Interviewer: The target is the thiosulfate sulfurtransferase GlpE from Eubacteriales: MSITSLNSNTVKLMIEENQFDLIIDLRTEDNYEKGHLQGAINIPINQIPDKIDFLNSYKDKKILLYCGIGSQSKSACKVLALNGFEYLYSLYKGIKDYKYSLEY

The starting minibinder is: NEEEEELEKEIVEGLFLGLLVIEAMKRGIISEEDVKKILSKASKGEKEVAEMVLNLFRKSKNPDKLFNKVLKEAEEMEEKLQ

Computed backbone of the complex, before any changes:
């Protein structure tokens, strides 16, 4: 299993090339609705354990997790990695430093 | 300044890690031994804050209220760092 921290430009390119099987926005619903990465679904970090059955179908898939500044995604990656998730990616410094087009 | 911002970021990381570990244990997806492994891989400051959160929950008579309070504090601190 691996946890890879990616800069904003790399994340943009990987999204454009459809390289992530799942993109998770760990922020609040309010923040998600104000703009999120293309293709991201919203699972606030405190709900990650509630969604474990859904997430388990992605254990061998590439998952990008991000938050506002990168702190929540680091925490989530640690817990998921221990649970056998194989390809975890985190957006370095979070969406705060993401200067590319967002979805609404 | 940068030193204060880095300390605050480490505190925020520890708060979220503690909250996530608590919820994951409640749901049975990690064991207490898994908690030790997770915390051993965290930075010193992150680990200290996460352990503080865990200790608060062990002593709490109203863990759901405490969880919401800690979550709100962590979110407020994170917002200030943006």
């Amino acid at each position: 299993m691996s946890i890879t921290s990616l800069n904003s430009n790399t994340v943009k390119l990987m999204i454009e090339e459809n390289q992530f099987d799942l993109i998770i926005d760990l922020r609040t619903e309010d923040n998600y609705e104000k703009g999120h990465l293309q293709g991201a679904i919203n699972i606030p970090i405190n709900q990650i354990p509630d969604k474990i059955d859904f997430l388990n179908s992605y254990k061998d898939k590439k998952i990008l997790l991000y938050c506002g500044i990168g702190s929540q995604s680091k925490s989530a990656c640690k817990v998921l990695a221990l649970n056998g998730f194989e390809y975890l990616y985190s957006l370095y410094k979070g969406i705060k430093d993401y200067k590319y087009s967002l979805e609404y | 300044n940068e030193e204060e911002e880095e300390l605050e970021k480490e505190i925020v990381e520890g708060l979220f890690l503690g909250l996530l570990v608590i919820e994951a244990m409640k749901r049975g997806i990690i064991s207490e031994e898994d908690v030790k492994k997770i915390l051993s891989k965290a930075s010193k400051g992150e680990k200290e804050v996460a352990e503080m959160v865990l200790n608060l929950f062990r002593k709490s008579k109203n863990p759901d209220k405490l969880f919401n309070k800690v979550l709100k504090e962590a979110e407020e601190m994170e917002e200030k760092l943006q």

Designer: Every structure and outcome here is a computed prediction, with no experimental check.

Interviewer: The first round changes the binder by Leu20Lys + Glu23Lys + Glu46Gln. What happens?

Designer: It underperforms the starting design in silico and is set aside. Originally, Leu20 in helix 1 lies against the target's Ile45, Pro49, Ala76 and Val79. The binder's Glu23 touches the target's Pro49, and its Glu46 forms a salt bridge with the target's Lys78. The variant cannot be placed reliably. Burying a charge in that hydrophobic patch is a plausible cause, but the substitutions cannot be judged separately.

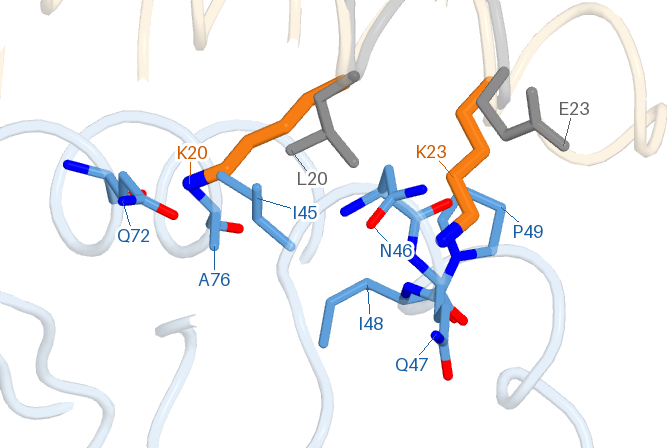
Leu20Lys + Glu23Lys laid onto the earlier pose near target Ile45, Pro49 and Ala76, with old side chains gray, new ones orange and target residues blue. These views use one predicted model apiece and draw its polar contacts as dashes; the discussion ignores those that don't recur across predictions.

Interviewer: What about Ala24Leu?

Designer: That outperforms the start in silico and becomes the incumbent, the design to beat. Alanine in helix 1 only grazes the target's Pro49 and Val79, whereas leucine rests against both, probably filling a hydrophobic gap. The binder's Arg27 also gains a hydrogen bond to that proline's backbone, and its Glu23 is no longer close to the target's like-charged Asp50.

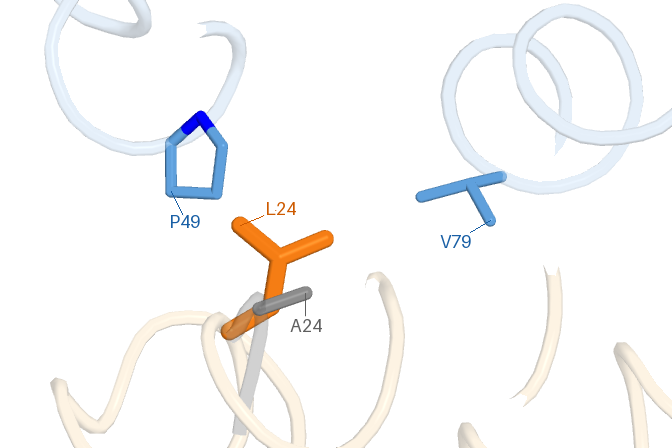
Ala24Leu with target Pro49 and Val79.

Interviewer: And Arg27Lys + Ala42Gly + Glu46Lys?

Designer: It underperforms badly in silico, with no dependable binding arrangement. In the incumbent, Arg27 has that hydrogen bond and a salt bridge to the target's Asp50. The binder's Ala42, in a loop, brushes the target's Lys78, which pairs with the binder's Glu46 in helix 3. Reversing that charge could turn attraction into repulsion, though the other substitutions may share the blame.

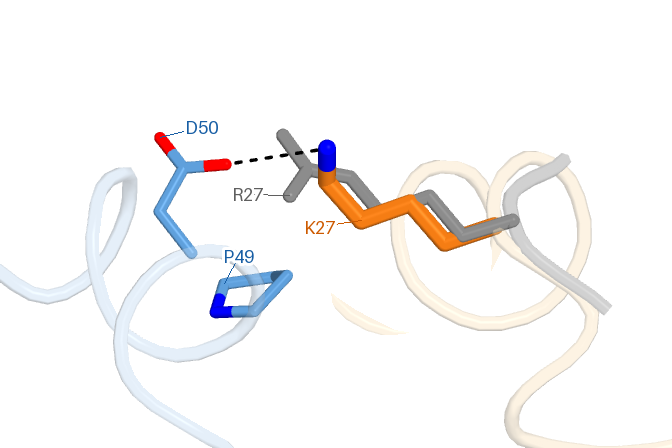
Arg27Lys with target Pro49 and Asp50.

Interviewer: How does Leu17Asn do?

Designer: In silico it underperforms by a wide margin. Leu17, in helix 1, sits against the target's Ser75, and with asparagine the predicted placement becomes uncertain. The position seems to need leucine's nonpolar shape, and asparagine is also a poorer helix former.

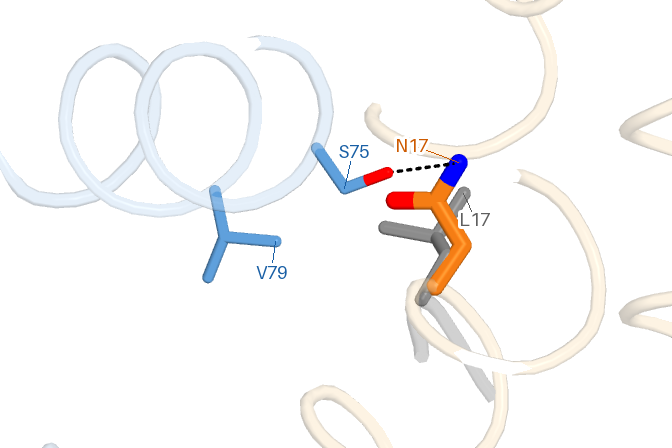
Leu17Asn with target Ser75 and Val79.

Interviewer: What does Phe16Tyr do?

Designer: It strongly outperforms the incumbent in silico and takes its place. The ring, on helix 1, keeps its contacts with the target's Ile45 and Gln72, and the new hydroxyl allows a hydrogen bond to that glutamine. The gain likely comes from adding a polar partner without sacrificing packing.

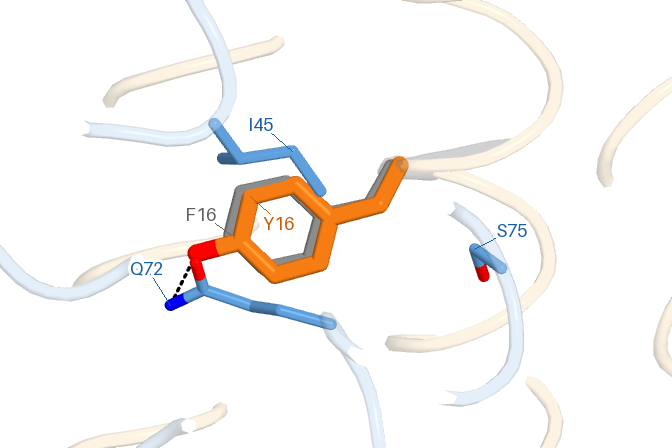
Phe16Tyr with target Ile45, Gln72 and Ser75.

Interviewer: Next is Leu20Ile.

Designer: This underperforms severely in silico. Leucine here nestles among the target's Ile45, Ile48, Pro49, Ser75, Ala76 and Val79, while the isoleucine variant has no trustworthy docking. Isoleucine is just as hydrophobic but branches closer to the backbone, so I infer that this site selects for shape.

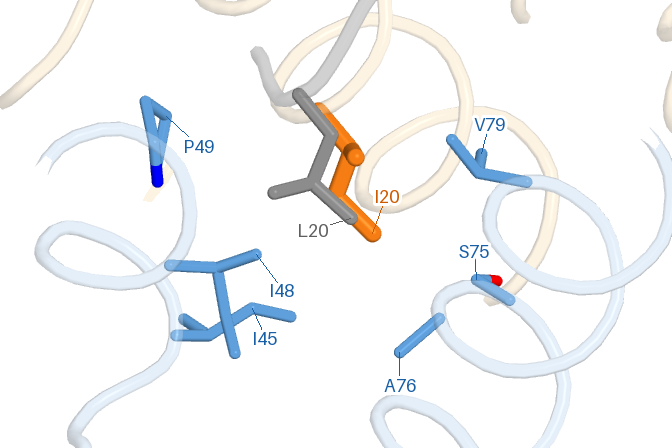
Leu20Ile with target Ile45, Ile48, Pro49, Ala76 and Val79.

Interviewer: And Val12Ile?

Designer: It outperforms the incumbent in silico and is kept. Both side chains reach from helix 1 to the target's Ser71, and the binder's Gln82 loses its contact with the target's Ile69. The extra carbon may improve the fit, but the contacts show no clear reason.

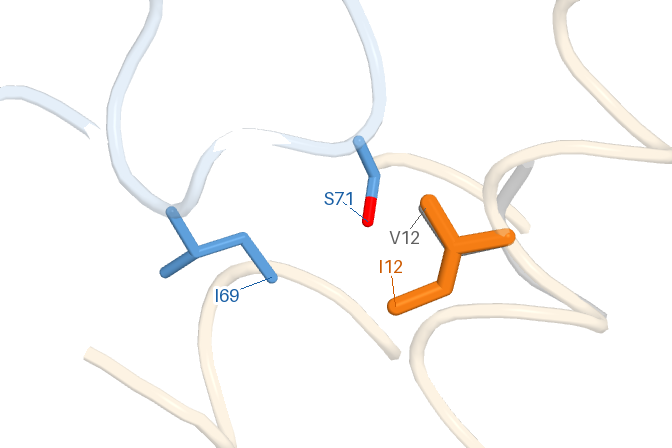
Val12Ile with target Ile69 and Ser71.

Interviewer: What comes of Ile30Leu?

Designer: The two are about level in silico, so the incumbent stays. Isoleucine in this binder loop skims the target's Asn83. Leucine also skims the target's Val79 and Leu82, while the binder's Leu17 slips off the target's Ser75. Such glancing contacts apparently add little.

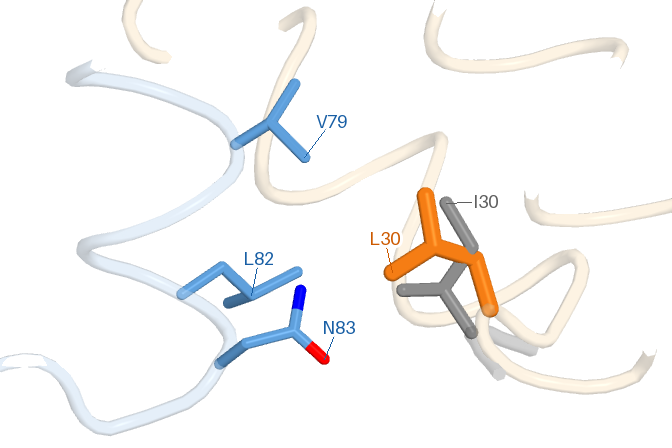
Ile30Leu with target Val79, Leu82 and Asn83.

Interviewer: How about Leu71Lys?

Designer: It underperforms heavily in silico. Lysine still reaches from helix 4 to the target's Asn46, as leucine does, although the binder's Arg27 loses its packing against the target's Asp50. The contacts hardly explain so large a drop. Perhaps a charge is unwelcome where leucine helps hold the binder's helices together.

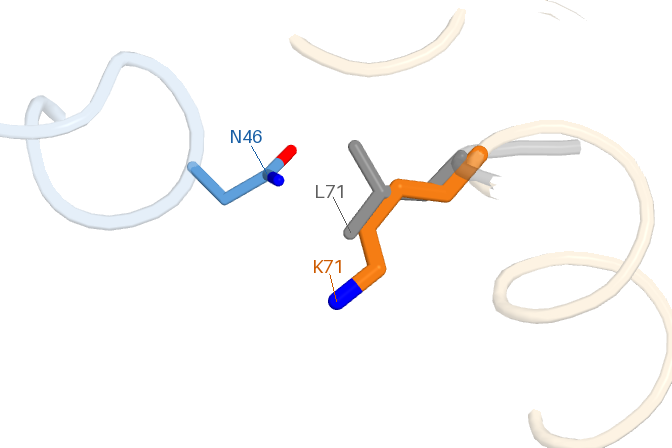
Leu71Lys with target Asn46.

Interviewer: What happens with Glu78His?

Designer: The variant markedly underperforms in silico. Glu78, in helix 4, lies against the target's Ile69 and Gln72 and hydrogen-bonds to the glutamine. Histidine keeps the packing but loses the bond, which suggests that occupying the space is not enough.

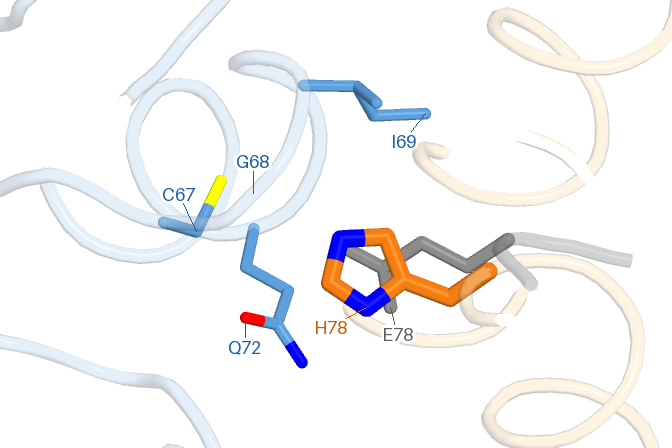
Glu78His with target Ile69 and Gln72.

Interviewer: Now Glu13Asn + Glu23Tyr + Ile38Lys.

Designer: Together they underperform drastically in silico, and the complex becomes uncertain. In the incumbent, Glu13 on helix 1 touches the target's Ser71 and forms a salt bridge with its Lys74. The binder's Glu23 meets the target's Pro49, and Ile38 on the binder's helix 2 covers the target's Val79 and Leu82. Removing the bridge or charging that hydrophobic contact could each hurt, but no single cause is isolated.

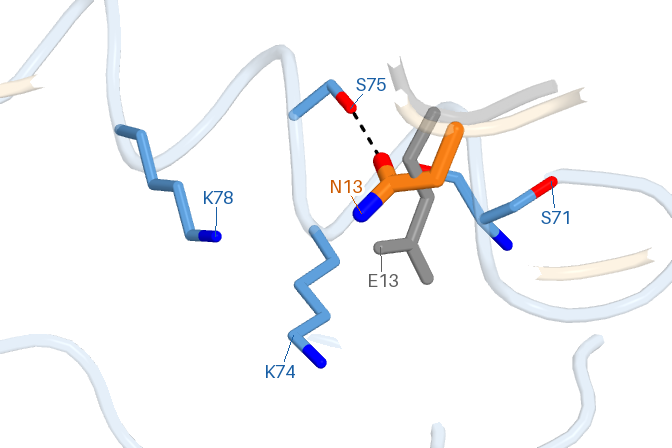
Glu13Asn with target Ser71, Lys74 and Ser75.

Interviewer: And Glu75Tyr?

Designer: We get a new incumbent, since it outperforms the old one in silico. Glutamate at this helix 4 position has no consistent target contact, whereas tyrosine reaches the target's Thr28. The broad ring may extend the edge of the interface.

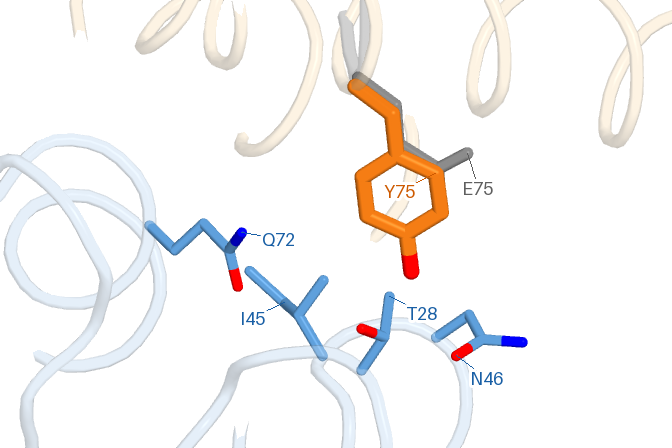
Glu75Tyr with target Thr28, Ile45, Asn46 and Gln72.

Interviewer: What about Leu71Ser?

Designer: It underperforms in silico. The short serine loses leucine's contact with the target's Asn46, and the binder's Phe67 loses it too. Since lysine keeps that contact and still fares poorly, the position probably needs hydrophobic bulk as well as reach.

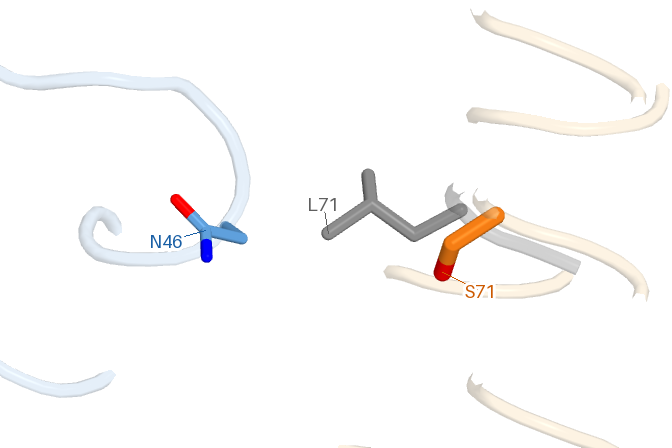
Leu71Ser with target Asn46.

Interviewer: How does Leu17Tyr fare?

Designer: In silico, it underperforms sharply. Tyrosine retains the contact with the target's Ser75 and extends to its Lys78 and Val79. However, the binder's Leu20, Ile38 and Phe67 lose contact with the target's Ser75, Val79 and Asn46, respectively. The ring may crowd its neighbours. With the asparagine result, this points to a medium-sized nonpolar side chain.

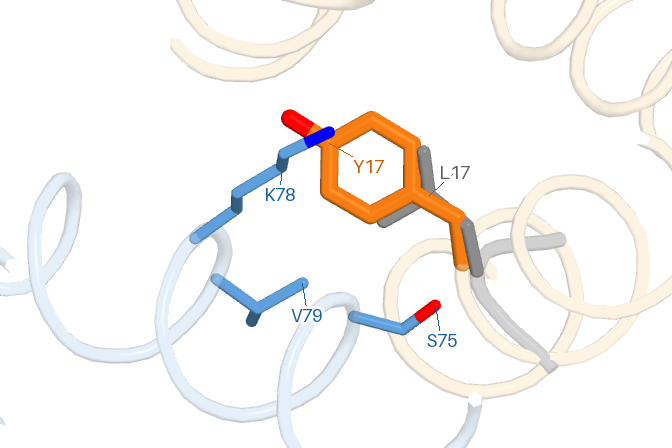
Leu17Tyr with target Ser75, Lys78 and Val79.

Interviewer: And Asn55Asp?

Designer: It roughly ties in silico and is not adopted. Neither residue at this helix 3 position keeps in touch with the target, so the added charge presumably has little to act on.

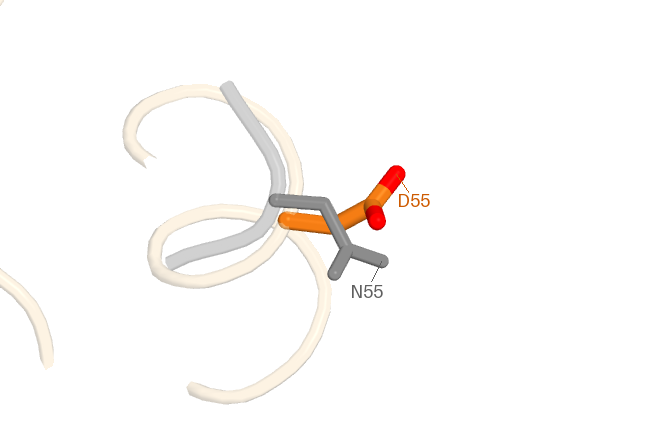
Asn55Asp, with no target residue close enough to draw.

Interviewer: What do Val21Ile + Gly45Glu + Leu54Ile give?

Designer: Essentially a match for the incumbent in silico, so nothing carries forward. Val21 in helix 1 brushes the target's Val79, and isoleucine has no lasting contact. The other positions, in helix 3, stay clear of the target before and after, which fits the unchanged outcome.

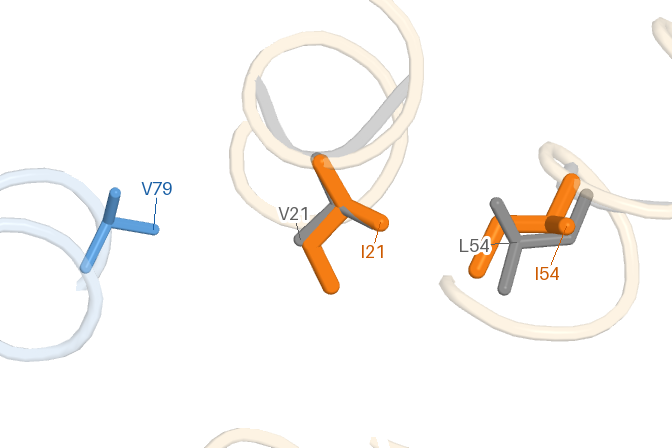
Val21Ile + Leu54Ile with target Val79.

Interviewer: Then Lys9Glu + Ile22Ala + Leu66Val?

Designer: This set outperforms the incumbent in silico and is kept whole. In helix 1, Lys9 touches the target's Ile69, while glutamate instead forms a salt bridge with the target's Lys93. Binder positions 22 and 66 make no regular target contact either way. Packing shifts elsewhere too: the binder's Leu24 trades the target's Val79 for Ile52, and its Ile38 gains the target's Lys78. The charge pair is an appealing explanation, but it is never tested alone.

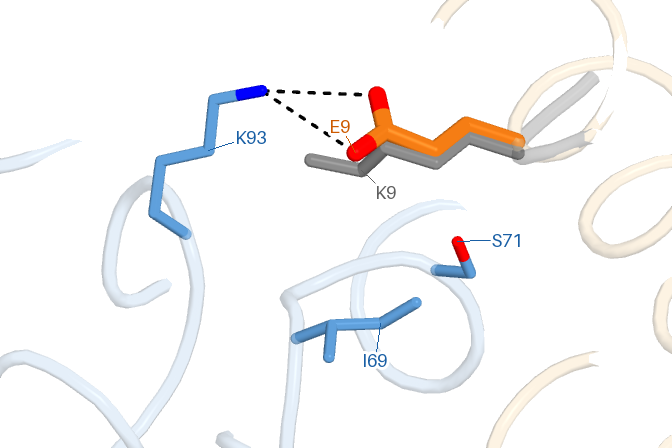
Lys9Glu with target Ile69, Ser71 and Lys93.

Interviewer: What about Leu24Phe + Ile29Val + Ala42Val?

Designer: They perform about the same in silico, and the incumbent holds. Phenylalanine adds the target's Ile48 and Val79 to leucine's partners, Pro49 and Ile52. In the binder's loops, Val42 sits more firmly than alanine against the target's Lys78, while Val29 keeps only a faint touch on the target's Asn83. Meanwhile the binder's Leu17 loses the target's Ser75 and Lys78, so gains and losses may cancel.

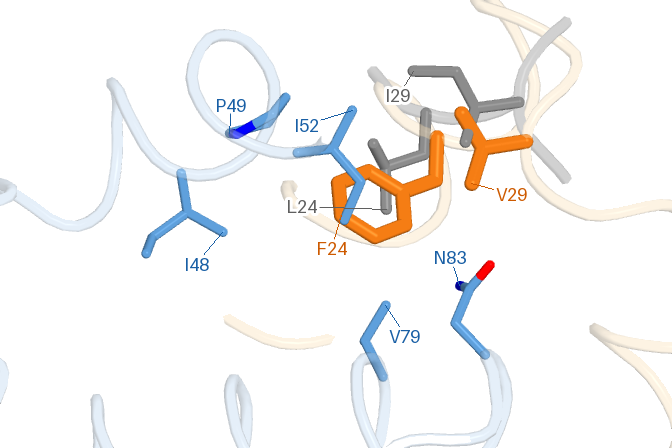
Leu24Phe + Ile29Val with target Ile48, Pro49, Ile52, Val79 and Asn83.

Interviewer: And Glu78Val?

Designer: It underperforms greatly in silico. Valine loses the hydrogen bond to the target's Gln72 and only grazes its Ile69, and the binder's Leu17, Ile38 and Gln82 also shed contacts. Histidine lacks the same bond, which strengthens the inference that it matters.

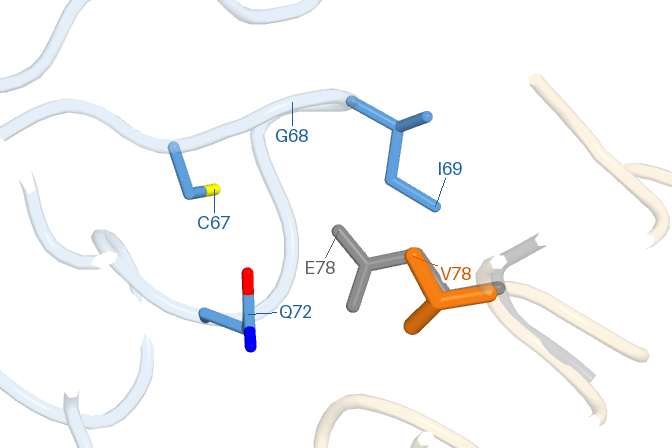
Glu78Val with target Ile69 and Gln72.

Interviewer: Which design is best overall?

Designer: The one carrying Lys9Glu + Val12Ile + Phe16Tyr + Ile22Ala + Ala24Leu + Leu66Val + Glu75Tyr. It far outperforms the start in silico, with a confidently predicted interface. Its sequence is: NEEEEELEEEIIEGLYLGLLVAELMKRGIISEEDVKKILSKASKGEKEVAEMVLNLFRKSKNPDKVFNKVLKEAYEMEEKLQ

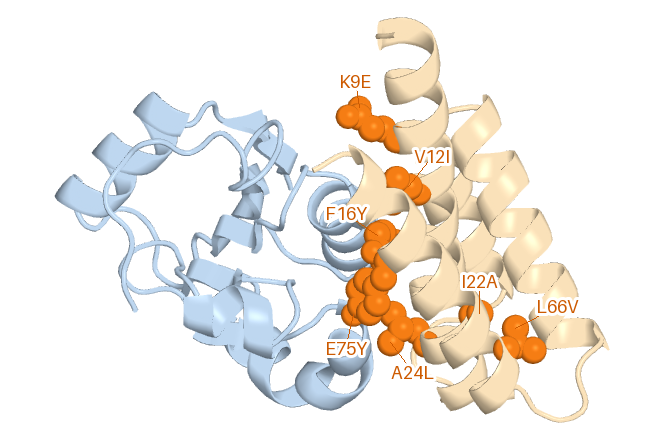
The whole final complex, with the target pale blue, the binder pale orange and side chains that differ from the start as orange spheres.

Interviewer: So what does this target want from a binder?

Designer: The predictions favor a well-fitted hydrophobic centre. That means leucine at binder position 20 for the patch around the target's Ile45, Pro49 and Val79, leucine at 17 by the target's Ser75, and a large nonpolar residue at 24. The binder's Ile38 covers the target's Val79 and Leu82, and its Phe67 and Leu71 meet the target's Asn46. Isoleucine at 12 and tyrosine at 75 are also favored, although the tyrosine's contact with the target's Thr28 does not persist in the final model.

They also favor hydrogen bonds to the target's Gln72 from the binder's Tyr16 and Glu78. Around the centre, the binder's Glu9, Glu13 and Glu46 pair with the target's Lys93, Lys74 and Lys78, and its Arg27 with the target's Asp50, though none of those pairs is tested singly.

The predictions argue against branching near the backbone at binder position 20, small polar or bulky aromatic residues at 17, polar or charged residues at 71, and replacements at 78 that give up the hydrogen bond.